# Fitting a minibinder to an ASCH domain

How can a small helical protein pair with a surface that mixes oily side chains, exposed backbone and charges of both signs? Covering nonpolar groups is generally favorable, but any polar group that gives up its water needs a new partner. That is the problem posed by our target, an ASCH domain-containing protein from Xanthomonadaceae.

Target sequence: MLDPVLRTCGDETGRRRRDNEPPLSPEPTMDQSPAPLLTFVNPQFHAGRNLSVRRGSRWHGVAQARLQLPPGVPEITVPLTTQLRHFNTLTAADLADEHDPSCRTPEGLLAVLQQIYPGFQADETVTLVHFQMD

Starting binder, 86 residues: SLYRDLRRQLLPMFRYADNRARAREAASDMIADFADQAARRGERREAERGIIDLYNELKRRGLISRDEQVFIDRIIEDARERRLRQ

Modelled complex:
């Protein structure tokens, strides 16, 4: 009993994906759910760290996403780092990596969010979704 | 209903939004949320039908372009895949 009970606690053995290492081999599993789709219609990504601010908490805690990109550009899967914030706590420093230049200030981001979400309130929760681009 | 709420939120985004790119990104998130909520309620087939009906309405009203149809088709496909696996 010493051995691996703890090391298999992710899910029964061999089933632990839980040491934070992705699988290295293509393994068929019962759960083949794809990573969720994160859509970018007009991405302005830059090399390195990028940010997309999304309303609500849907993306919080999501470890990776498939990026849906404009037609003709293949989807890619990237790891995500997410942070839940109230919109009114954001500063320009928080938004510096936003892929959309118009959203790199709180004023610009608010204008965009209010345009697309009638009734968006500045005290609402948003998720800062960070990802790396080459 | 969830469908009526989704339609009420999405039509203005497709009809009036000046920043169409960000509005389409928001729509993707909202459709995914609708599908997830419906799956938790055991209403997966009704949700799929509602999303398809809404998409066809947007097409009939000239509210989406051909390029936008490609994005919406992929969003619908993703919602089906996620719903079937839940």
């Amino acid at each position: 009993m010493l051995d691996p009970v703890l090391r298999t606690c992710g899910d029964e053995t061999g089933r632990r994906r839980r040491d934070n290492e992705p699988p290295l081999s293509p393994e068929p599993t019962m759960d083949q759910s794809p990573a969720p789709l994160l859509t970018f219609v007009n991405p302005q990504f830059h090399a390195g760290r990028n940010l997309s601010v999304r309303r609500g908490s849907r993306w919080h805690g999501v470890a990776q996403a498939r990026l849906q990109l404009p037609p003709g550009v293949p989807e890619i899967t990237v790891p995500l780092t997410t942070q839940l914030r109230h919109f009114n706590t954001l500063t320009a420093a928080d938004l510096a990596d936003e892929h959309d230049p118009s959203c790199r200030t709180p004023e610009g981001l608010l204008a965009v969010l209010q345009q697309i979400y009638p009734g968006f309130q500045a005290d609402e929760t948003v998720t800062l979704v960070h990802f790396q681009m080459d | 209903s969830l469908y009526r709420d989704l339609r009420r939120q999405l039509l203005p985004m497709f009809r009036y939004a000046d920043n169409r790119a960000r509005a389409r990104e928001a729509a993707s998130d909202m459709i995914a949320d609708f599908a997830d909520q419906a799956a938790r309620r055991g209403e997966r087939r009704e949700a799929e039908r509602g999303i398809i009906d809404l998409y066809n309405e947007l097409k009939r009203r000239g509210l989406i372009s051909r390029d936008e149809q490609v994005f919406i088709d992929r969003i619908i496909e993703d919602a089906r895949e996620r719903r079937l696996r839940q």

The structures are computed, as is every judgment that binding rises, falls or holds steady; nothing is measured. Each variant is made from the best design so far, the parent, and compared with it. Replacements are always in the binder.

## Variant 1

We begin with R to E at position 74, in helix 4. R74 lies against target Q68 and forms a salt bridge with target E75, close to the like charge of target R66. Does this variant still hold the target as well in the prediction?

Result: No, it holds far less well. No reliable pose emerges, but glutamate plausibly turns the attraction to target E75 into repulsion.

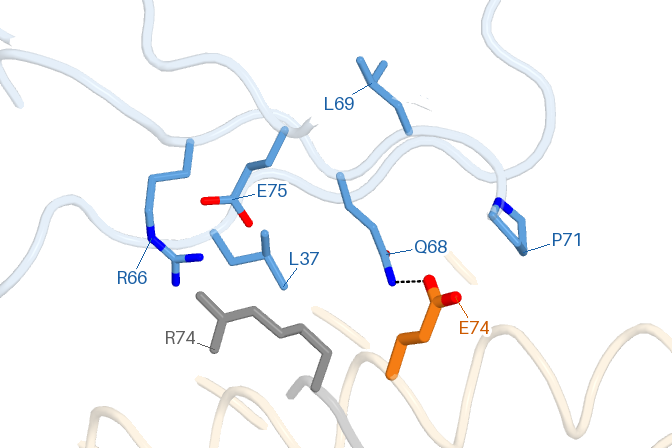
R to E at position 74 near target R66, Q68 and E75, with the old side chain gray, the new one orange and target residues blue. The close-ups each come from a single predicted structure, whose polar contacts are dashed; the text counts only contacts that most of the models share.

## Variant 2

Also in helix 4, F71 rests on target T39, V41 and Q68. Good or bad for predicted binding: F to N at position 71?

Result: Very bad. The binder cannot be placed with confidence. A small polar amide probably cannot cover the surface that the aromatic ring does.

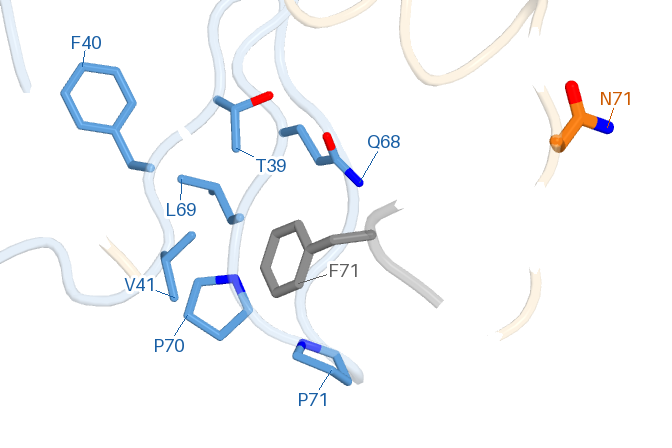
F to N at position 71, laid onto the parent's pose, with target T39, V41 and Q68.

## Variant 3

In helix 2, A21 touches target V41 and N42. Is the effect of A to S at position 21 on computed affinity positive, negative or null?

Result: Essentially null, so the parent stays. Serine still touches target V41, though not N42, and other contacts come and go. Either small side chain seems to fit.

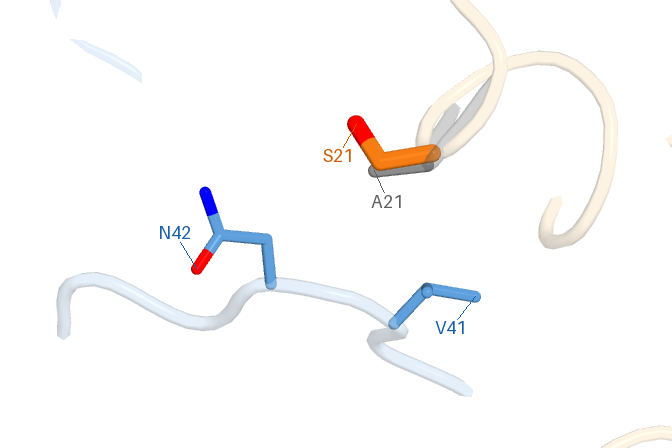
A to S at position 21, beside target V41 and N42.

## Variant 4

Take D to T at position 18 together with R to Q at position 82. Loop residue D18 touches and hydrogen-bonds to target Q115. R82, in helix 4, meets target P36, near the positive target R58. Is this variant predicted to bind worse than the parent?

Result: No, far better, and it becomes the parent. T18 makes a backbone-to-backbone hydrogen bond with target Q115, which binder N19 now also engages, while Q82 touches target P34. A better seated loop, less repulsion or both could be responsible; neither replacement can be credited alone.

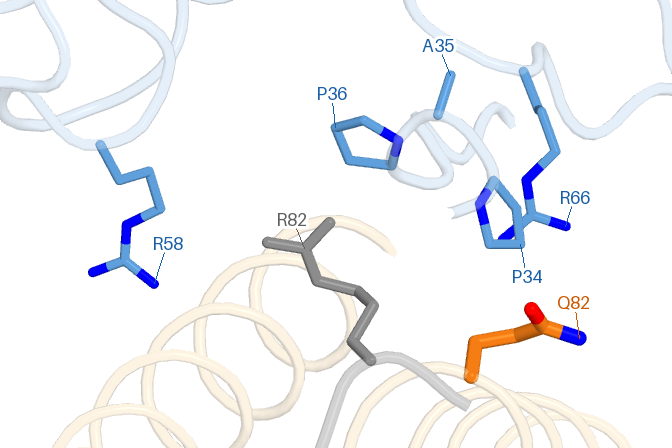
R to Q at position 82, with target P34, P36 and R58.

## Variant 5

Binder N19 touches and hydrogen-bonds to target Q115, while R83, in helix 4, only grazes target P36 and L37. Do N to L at position 19 and R to G at position 83 undermine the parent's modelled binding?

Result: Yes, severely. L19 touches target Q115 without a hydrogen bond, binder T18 loses its backbone bond, and G83 makes no lasting contact. The cost may lie in those lost bonds or in glycine loosening the helix.

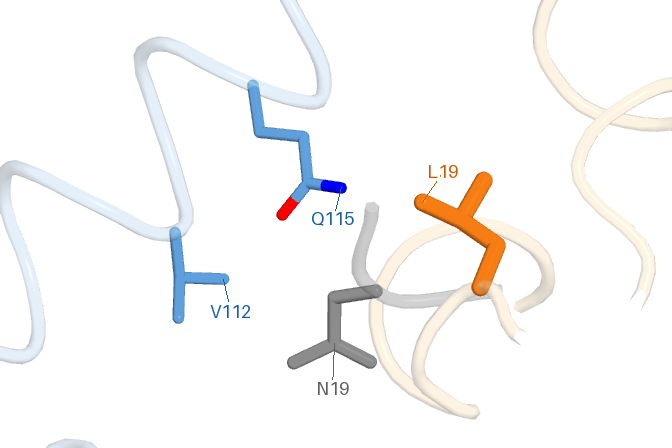
N to L at position 19, with target V112 and Q115.

## Variant 6

In helix 2, D29 forms a salt bridge with target R54 and a hydrogen bond with target W59. Is it true that D to S at position 29 would leave binding unaffected?

Result: No, predicted binding drops sharply. There is no trustworthy pose to inspect, but short, neutral serine is unlikely to satisfy both partners as a carboxylate does.

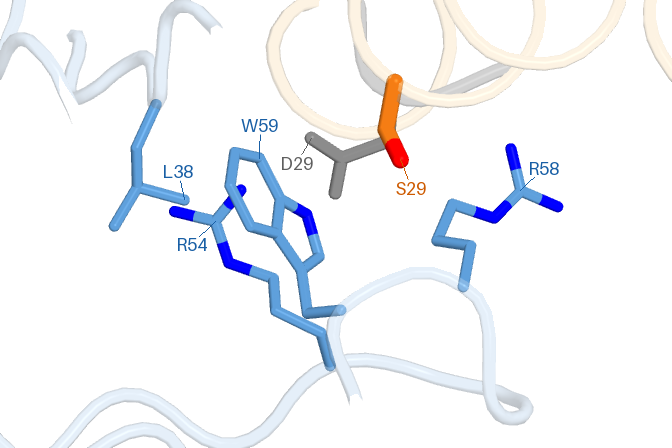
D to S at position 29, laid onto the parent's pose, with target R54 and W59.

## Variant 7

Next comes R to Y at position 83, where the arginine just brushes target P36 and L37. Is this variant expected to hold on as well as before?

Result: Yes, and even better, so it becomes the parent. Y83 hydrogen-bonds to target R58, and binder Q82 gains a bond to the backbone of target P34. Neutral tyrosine likely suits a neighboring arginine better than another positive charge does.

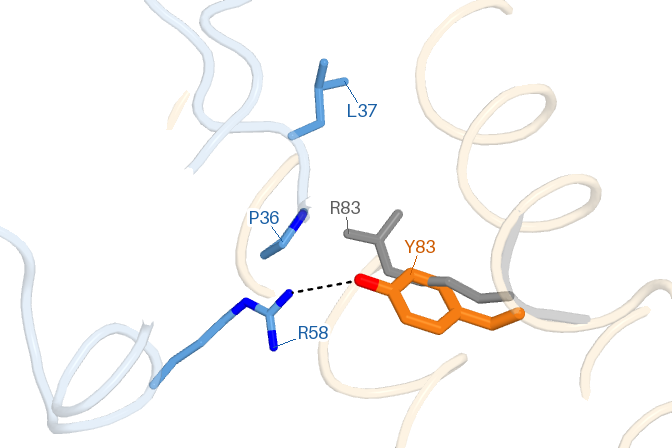
R to Y at position 83, with target P36, L37 and R58.

## Variant 8

D67, in helix 4, has no persistent contact with the target. Is D to L at position 67 good or bad for computed binding?

Result: Neither, and the parent is kept. Leucine also stays clear of the target, which probably explains why removing the charge matters so little.

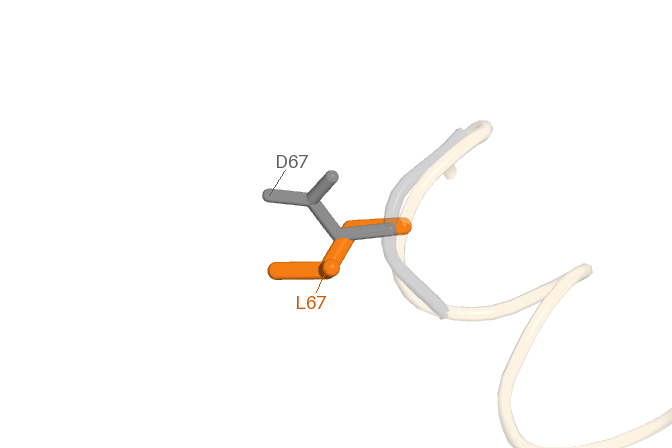
D to L at position 67, with no target residue near enough to draw.

## Variant 9

Consider D to E at position 29. The aspartate pairs with target R54 and both touches and hydrogen-bonds to target W59. Is the predicted effect on affinity positive, negative or null?

Result: Negative. Glutamate keeps all those interactions, although binder D78 loses touch with target L37. The contacts do not clearly explain the drop; perhaps the longer side chain is harder to hold in place.

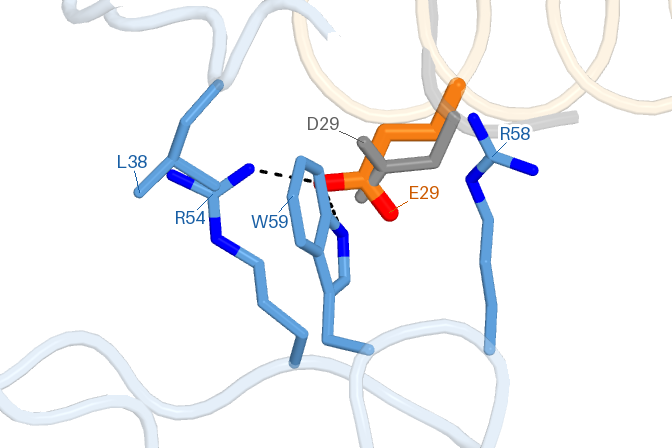
D to E at position 29, with target R54 and W59.

## Variant 10

Helix 4 now takes I to M at position 75 and D to N at position 78. I75 skims target L37, T39 and Q68, while D78 leans on target L37 and forms a salt bridge with target R66. Is modelled binding worse than the parent's?

Result: No, they are comparable, and the parent stays. The pose shifts, M75 remains marginal, and N78 keeps target L37 while hydrogen-bonding to target R66. That bond may stand in for the salt bridge, though other changes could also compensate.

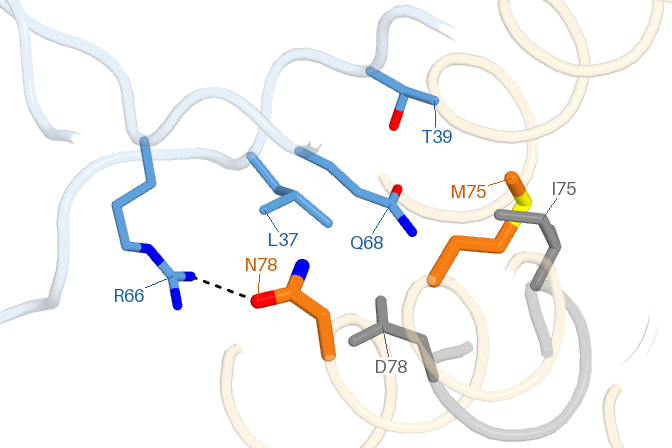
I to M at position 75 and D to N at position 78, with target L37, T39, R66 and Q68.

## Variant 11

From helix 1, M13 reaches target I116. Does M to A at position 13 undermine the parent's predicted hold?

Result: Yes, greatly. Alanine makes no stable contact and, despite gains elsewhere, binder T18 and N19 lose their backbone-to-backbone bonds with target Q115. Methionine's nonpolar reach may both cover the target and support the nearby loop.

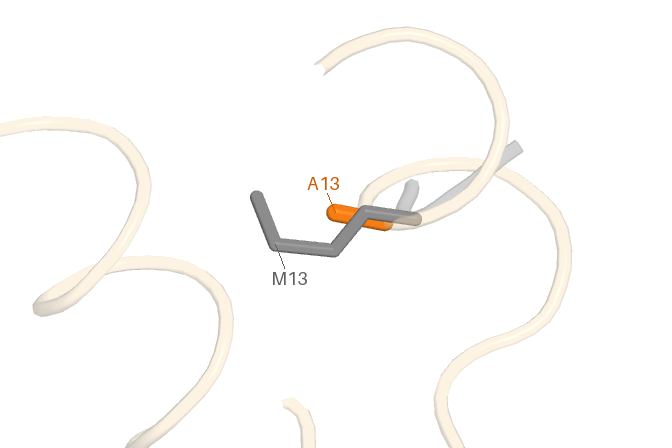
M to A at position 13, with the old binder laid onto the new pose and no target residue near enough to draw.

## Variant 12

In helix 2, R24 lies against target V41. Would R to V at position 24 leave binding unaffected?

Result: No, computed binding rises, and this becomes the parent. Valine keeps the contact, and binder F71 gains contacts with target Q68 and L69, although the loop gives up backbone-to-backbone bonds with target Q115. A compact nonpolar group plausibly matches target V41 better than a long charged one.

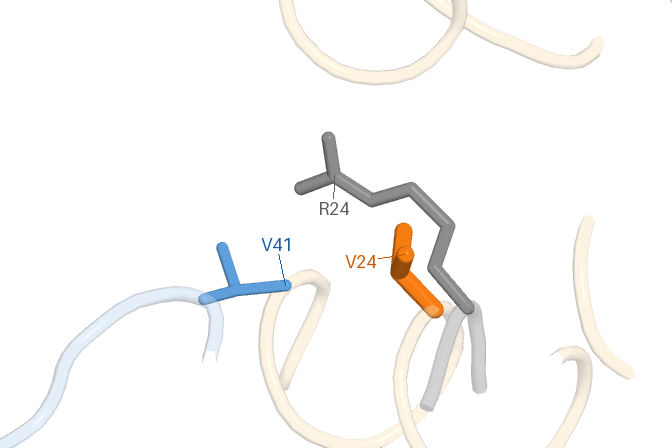
R to V at position 24, beside target V41.

## Variant 13

A26, also in helix 2, sits against target Y117. With A to L at position 26, does the modelled binder hold on as well as before?

Result: No, it holds less well. Leucine touches both target I116 and Y117, so lost contact is not the explanation. Its bulk may crowd a space suited to alanine.

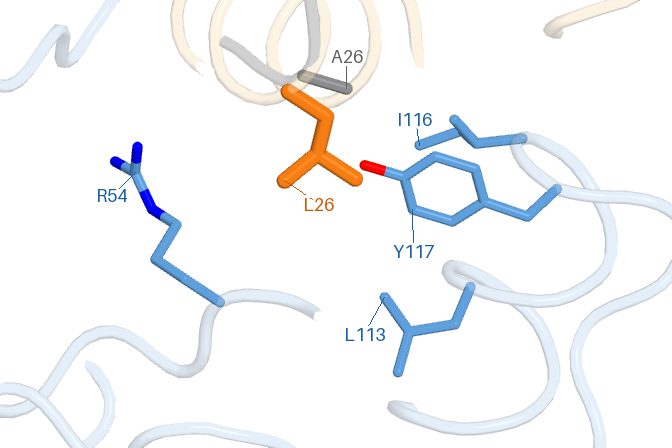
A to L at position 26, with target I116 and Y117.

## Variant 14

In helix 2, R22 pairs with target D100, hydrogen-bonds to the backbone of target V53 and lies along target V112 and I116. V70, in helix 4, scarcely reaches target P71. Good or bad for predicted binding: R to T at position 22 with V to W at position 70?

Result: Bad. T22 keeps the nonpolar contacts but neither polar one, while W70 settles against target P70 and P71. Losing arginine's polar bonds is a likely cause, but the tryptophan's effect cannot be separated.

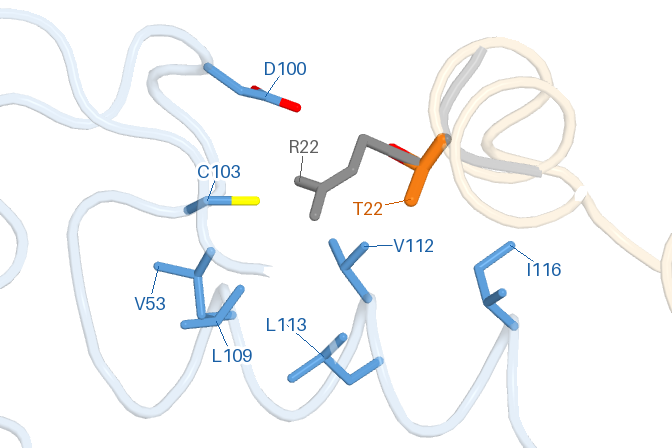
R to T at position 22, with target V53, D100, V112 and I116.

## Variant 15

Now combine A to I at position 23 with D to Y at position 29. A23 lightly touches target I116, and D29 bonds to target R54 and W59. Is the computed effect on affinity positive, negative or null?

Result: Strongly negative. I23 rests on target I116, which binder M13 no longer touches. Y29 lies against target R58, and binder D33 and D36 gain salt bridges there, but the bonds to target R54 and W59 vanish. Losing aspartate probably hurts, as in the other variants at 29, though isoleucine may contribute.

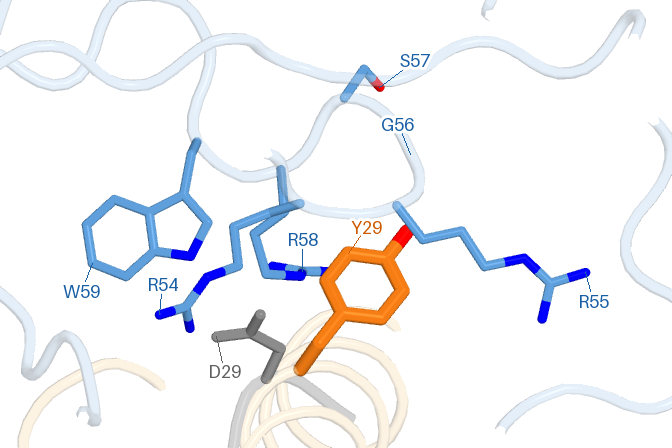
D to Y at position 29, with target R54, R58 and W59.

## Variant 16

Binder V24 sits against target V41. Is the variant with V to Y at position 24 expected to bind worse than the parent?

Result: Yes, far worse. Tyrosine only grazes target T39 and V41. Binder E25 no longer nestles against target V41, and binder F71 loses target Q68. The ring seems too large to sit where valine does.

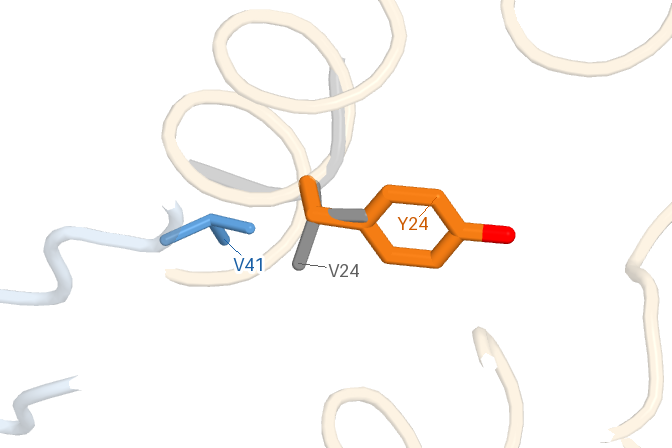
V to Y at position 24, beside target V41.

## Variant 17

Binder T18 hydrogen-bonds to target Q115. E25, in helix 2, lies across target T39, F40 and V41, bonds to that valine's backbone and pairs with target R54. Do T to G at position 18 and E to D at position 25 undermine predicted binding?

Result: No, the variant keeps pace, and the parent stays. G18 bonds backbone to backbone with target Q115. D25 keeps target F40 and the backbone bond but loses the salt bridge. New contacts from binder S28 and D29, to target T39 and W59 respectively, may compensate.

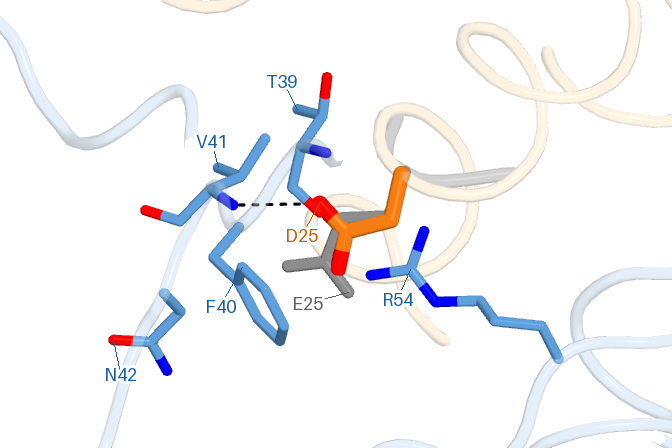
E to D at position 25, with target F40, V41 and R54.

## What this target wants from a binder

The best design is variant 12, predicted to bind far better than the start. It carries D to T at position 18, R to V at position 24, R to Q at position 82 and R to Y at position 83.

Final sequence: SLYRDLRRQLLPMFRYATNRARAVEAASDMIADFADQAARRGERREAERGIIDLYNELKRRGLISRDEQVFIDRIIEDAREQYLRQ

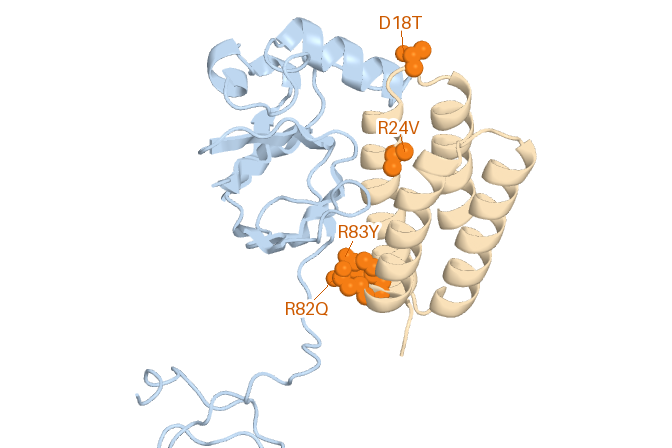
The final complex, with the target pale blue, the binder pale orange and side chains that differ from the start as orange spheres.

Binder helices 2 and 4 carry most of this confidently modelled interface. In helix 2, the predictions favor aspartate at 29, facing target R54 and W59, where even glutamate falls short. They favor compact side chains nearby: valine at 24, alanine at 26, and alanine or serine at 21. Arginine at 22 also looks useful, though it is only replaced alongside another residue.

In helix 4, they favor phenylalanine at 71, arginine at 74 opposite target E75, and tyrosine at 83 beside target R58. Elsewhere they favor methionine at 13 reaching target I116 and, judging from paired replacements, hydrogen bonds from the loop around 18 to target Q115 and a neutral residue at 82.

The predictions argue against shrinking the nonpolar residues at 13 and 71, reversing the charge at 74, removing the carboxylate at 29, or placing tyrosine at 24 or leucine at 26. Position 67 appears more forgiving, as do conservative replacements at 25, 75 and 78 in the combinations tried.